Scientist: Our starting design is an 85-residue minibinder against a pyridoxamine 5'-phosphate oxidase family protein from Spiribacter halobius.

Target sequence: MIQACAARSTTVTRHQTQPAYRRVRRHPERASYCVEDAYSILDEALVAHVSFTMDARPFIVPMGFARDGNRLLLHGARGSRICRQLAKGIPATVAVTLLDGLVLARSTFHHSMNYRSVVVFGQCEPITDIEDKDKGLELLVEHIVPGRSQDARRPTRQELEATGLLAMPIEDFSIKRRSGPPVDDPADLDFPCWAGVLPTHLALGQPQPDSNGPPPPECPDYVERYRR

Starting binder: MAIYYKLAIVIPKGNEELAIGVMRLTREQLEEFLRDFFDAIEGVEGITVTISIERIEEPPAPKAYEENIKLYMRGYMFLVREFLS

How does it sit?

Colleague: The binder's second strand pairs with the target strand running through F173, I175 and R177. Its second helix lies over target F121 to Q123, while its first and third strands meet the target around R30 to C34. All structures and effects here come from computation, not measurement.

Scientist: The first trial is Y65R, in the binder's second helix, where tyrosine hydrogen-bonds to target D172. What happens?

Colleague: Predicted binding is much stronger, and this becomes the running best. Arginine packs against target E171 and forms salt bridges with E171 and D172. This acidic patch probably suits a basic side chain better than tyrosine, though contacts elsewhere also shift.

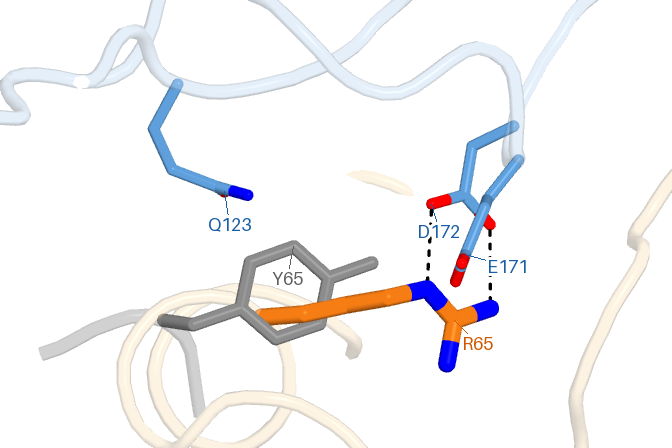
Y65R near target Q123, E171 and D172, with the old side chain gray, the new one orange and target residues blue. Each close-up shows one of several predicted models, with close polar atoms joined by dashes; only those that persist from model to model count as bonds in the text.

Scientist: What about K6Q, in the first strand? Lysine only grazes target A31 and S32.

Colleague: Computed binding holds about steady, so the running best stays. Glutamine just brushes A31, and binder E54 loses its hydrogen bond to S32. The charge seems to matter little.

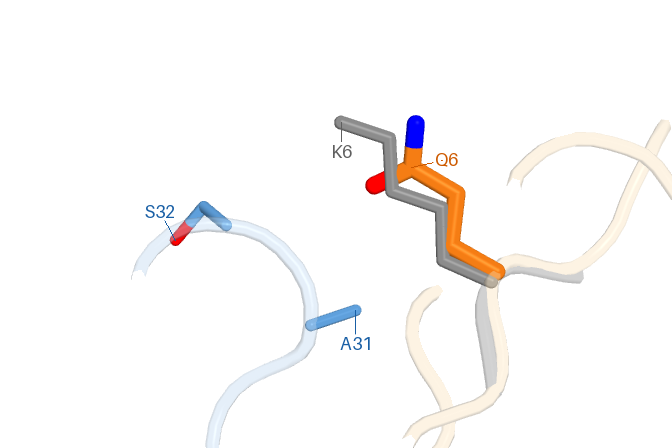
K6Q beside target A31 and S32.

Scientist: Next, V22F and A64K come together. Valine, in the second strand, skims target E171 and D172, and alanine, in the second helix, rests against target Q123.

Colleague: The pair is predicted to stabilize the complex, and both are carried forward. Phenylalanine packs on D172, lysine still meets Q123, and binder L18 and I20 now touch target K176 and S174. Closer packing along the strand may help, but neither substitution can be credited alone.

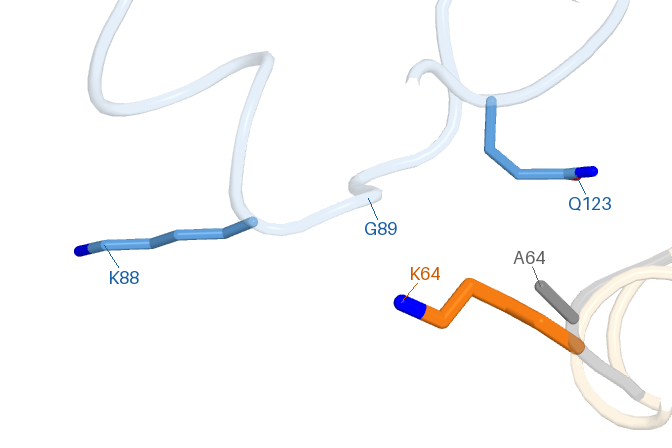
A64K with target K88, G89 and Q123.

Scientist: And S52N, in the third strand? Serine lies against target R30 and hydrogen-bonds to the backbone of E29 and A31.

Colleague: Predicted binding is about the same, and serine stays. Asparagine retains the R30 contact without those hydrogen bonds, suggesting they are dispensable.

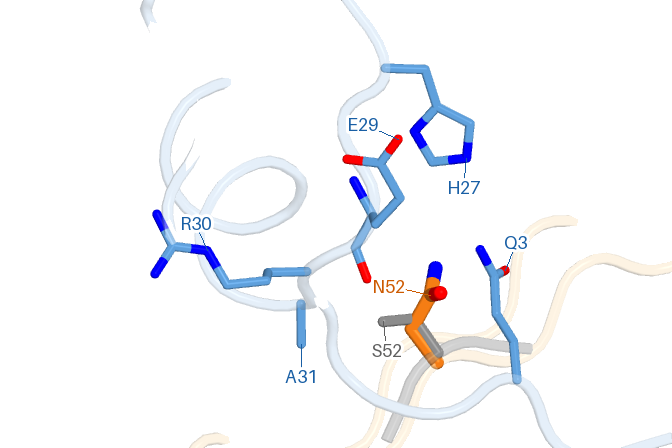
S52N near target E29, R30 and A31.

Scientist: A8G removes a first-strand methyl group that touches target A31 and C34. How does that go?

Colleague: Computed binding hardly moves, so alanine remains. Glycine makes no lasting contact, and binder S52 loses its hold on target E29 to A31. This edge apparently contributes little.

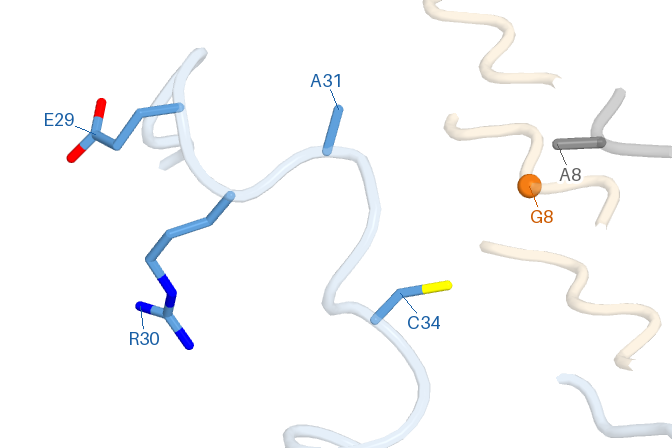
A8G with target R30, A31 and C34.

Scientist: Now Y76L, in the second helix. Tyrosine packs against target F121 and D172 to S174, hydrogen-bonding to D172 and to the backbone of F121, D172 and F173.

Colleague: Computed binding goes up, making this the running best. Leucine touches the same residues without the hydrogen bonds, and binder Y72 gains contacts with target P91 and the Q123 backbone. A smaller nonpolar side chain may fit better here and avoid the cost of stripping water from a hydroxyl.

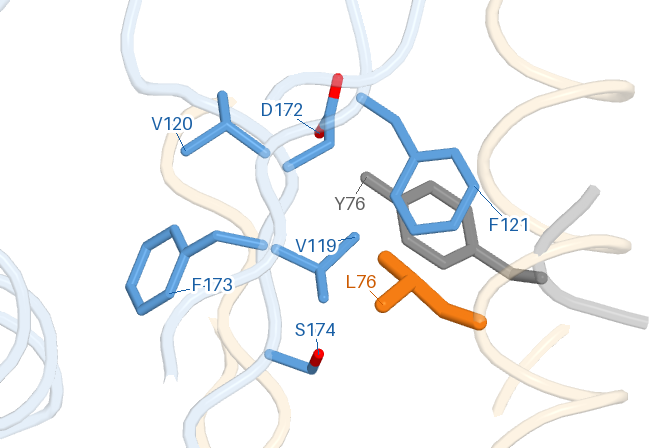
Y76L among target F121, D172, F173 and S174.

Scientist: What does Y72F do, one turn away? That tyrosine covers target P91, F121, G122 and D172, and hydrogen-bonds to G122 and Q123.

Colleague: It is predicted to leave stability about unchanged, and tyrosine stays. Phenylalanine covers the same patch, while binder N68 picks up a hydrogen bond to Q123. The ring probably matters more than its hydroxyl.

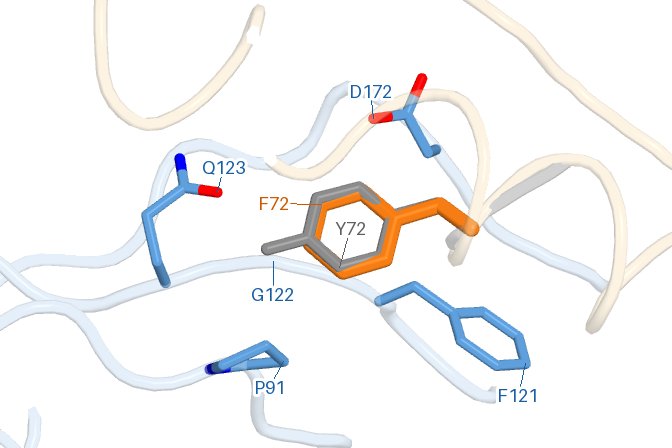
Y72F against target P91, F121, G122, Q123 and D172.

Scientist: Then K6R. In the current running best, the lysine hydrogen-bonds to target S32.

Colleague: Predicted binding is similar, so lysine is kept. Arginine only grazes A31 and S32, and binder E54 again loses its bond to S32. As with glutamine, little seems to depend on this spot.

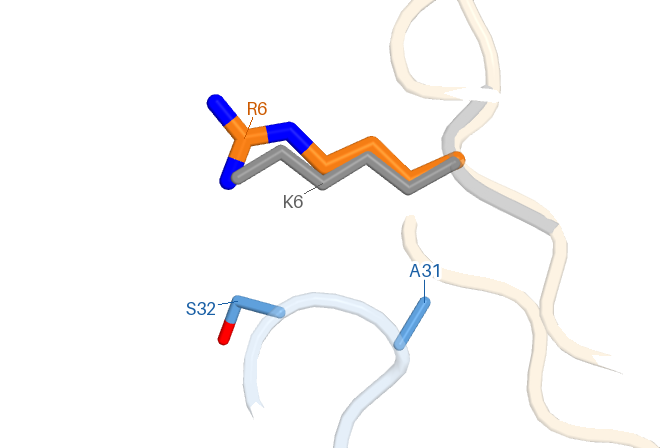
K6R next to target A31 and S32.

Scientist: How about G21F? This second-strand glycine pairs with target F173 through its backbone.

Colleague: Computed binding stays level, and glycine remains. Phenylalanine preserves the pairing and packs against target C34, V35, F173 and I175. However, the binder shifts, and its K6 and A8 lose their contacts, so gains and losses may cancel.

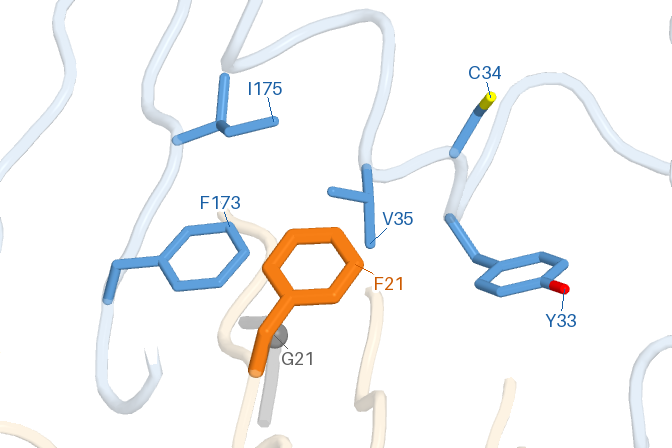
G21F with target C34, V35, F173 and I175.

Scientist: L18V shortens a side chain on the same strand that leans on target K176. What follows?

Colleague: No real change in predicted binding, so leucine stays. Valine still reaches K176, and a smaller nonpolar group seems sufficient.

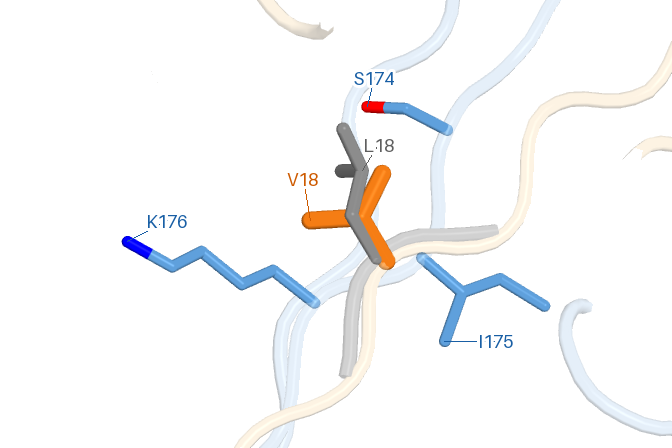
L18V beside target S174, I175 and K176.

Scientist: This trial combines F22M and L34I. Phenylalanine packs on target D172, while the leucine, in the first helix, has no stable target contact.

Colleague: Together they leave computed binding much as it is, and neither is adopted. Methionine keeps the D172 contact and isoleucine stays off the target. Binder R24 and Y72 lose some packing, apparently at little cost.

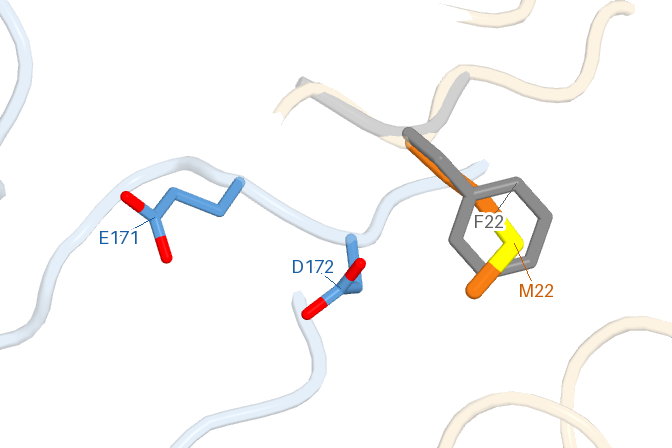
F22M near target E171 and D172.

Scientist: What about L76I? Leucine lies against target F121, D172, F173 and S174.

Colleague: The complex is predicted to be about as stable, and leucine is retained. Isoleucine misses S174 but touches the others, consistent with a site that takes a medium-sized aliphatic group of either shape.

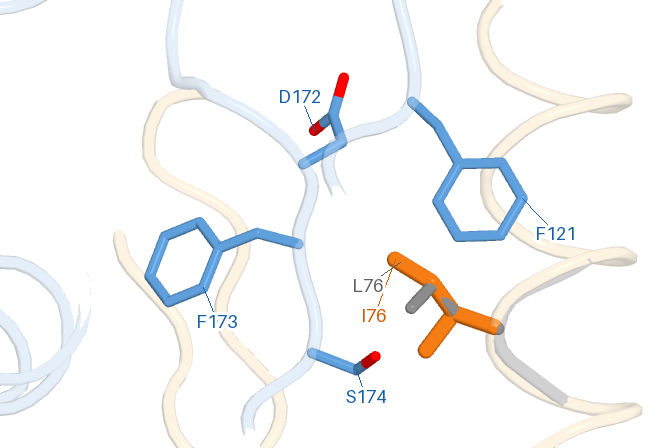
L76I among target F121, D172, F173 and S174.

Scientist: Now S52N is tried with L76 in place. Here serine simply rests against target R30.

Colleague: Again predicted binding barely changes, and serine stays. Asparagine makes the same contact, so either small polar residue appears adequate.

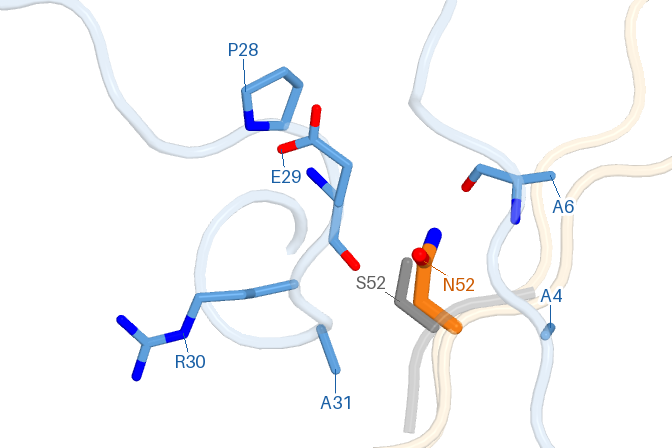
S52N with target P28, E29, R30 and A31.

Scientist: And N15F with L18M? The binder's loop asparagine touches target R178 and hydrogen-bonds to the backbone of S179 and P181. Leucine meets target K176.

Colleague: Computed binding is essentially unchanged, so the running best stands. Phenylalanine spreads over R178 to P181 and V183, keeping the S179 backbone pairing but losing the P181 hydrogen bond. Methionine still meets K176. The added packing may only replace the lost bond, though the two substitutions cannot be separated.

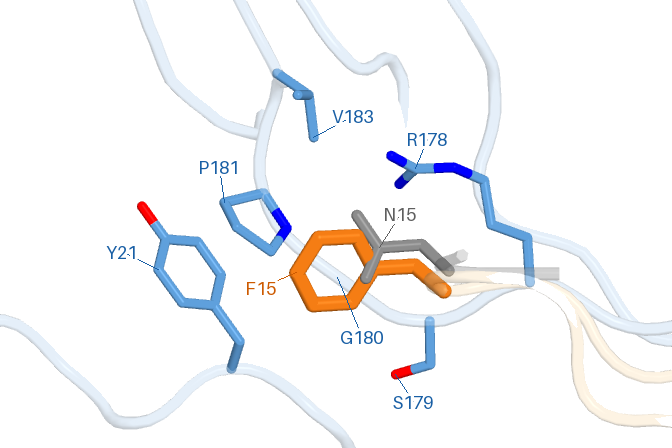
N15F along target R178 to P181 and V183.

Scientist: R65H replaces the arginine that forms salt bridges with target E171 and D172. What is the result?

Colleague: Predicted binding remains about the same, and arginine stays. Histidine hydrogen-bonds to D172, and binder N68 bonds to target Q123. So the salt bridges are not essential in this background. Tyrosine also bonded to D172, and the contacts alone do not explain why histidine matches arginine.

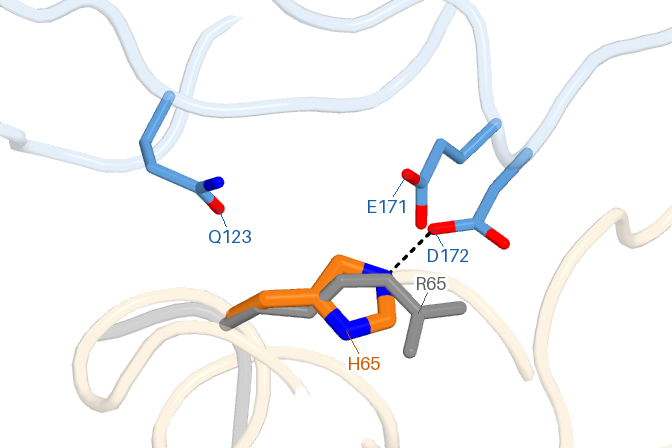
R65H near target Q123, E171 and D172.

Scientist: What about F22L, where the phenylalanine lies against target D172?

Colleague: Computed binding shows no clear change, so phenylalanine remains. Leucine packs on D172 as methionine does, suggesting that an aromatic ring is unnecessary.

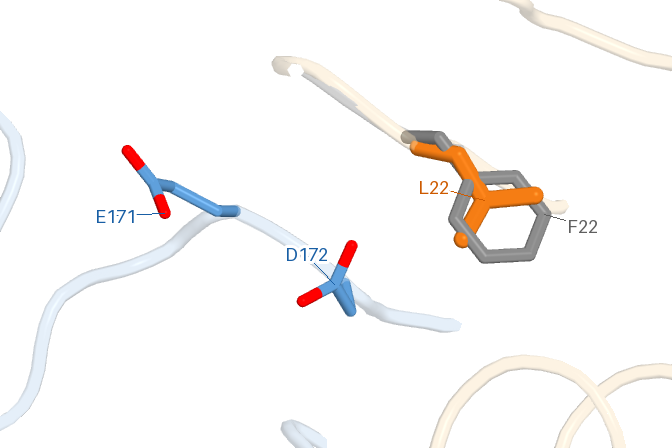
F22L beside target E171 and D172.

Scientist: Which design is best overall?

Colleague: The one carrying V22F, A64K, Y65R and Y76L. Its predicted binding is much stronger than the starting design's, and its interface is modelled with confidence.

Final binder: MAIYYKLAIVIPKGNEELAIGFMRLTREQLEEFLRDFFDAIEGVEGITVTISIERIEEPPAPKKREENIKLYMRGLMFLVREFLS

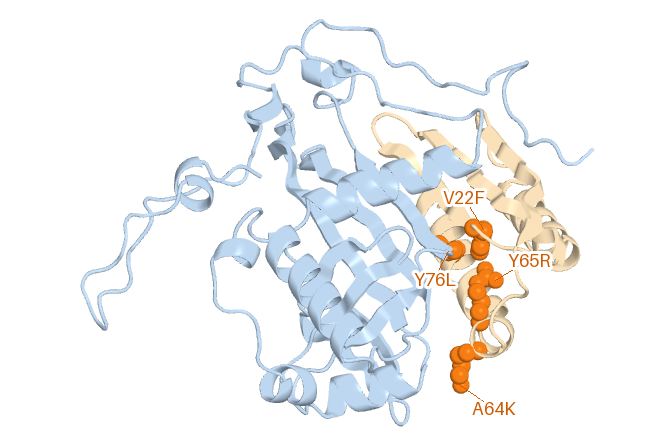
The whole final complex, with the target pale blue, the binder pale orange and side chains that differ from the start as orange spheres.

Scientist: So what does this target want from a binder?

Colleague: The predictions favor a strand paired along target E171 to S179, with a helix covering F121 to Q123. On that helix, they favor arginine or histidine at binder position 65 by the acidic patch, an aromatic ring at 72, and leucine or isoleucine at 76. Phenylalanine at 22 and lysine at 64 help as a pair, and leucine or methionine also serves at 22.

They argue against tyrosine at 65 or 76. The substitutions tried at 6, 8, 18 and 52 bring no predicted gain, and neither do the larger side chains at 15 and 21, despite touching more of the target.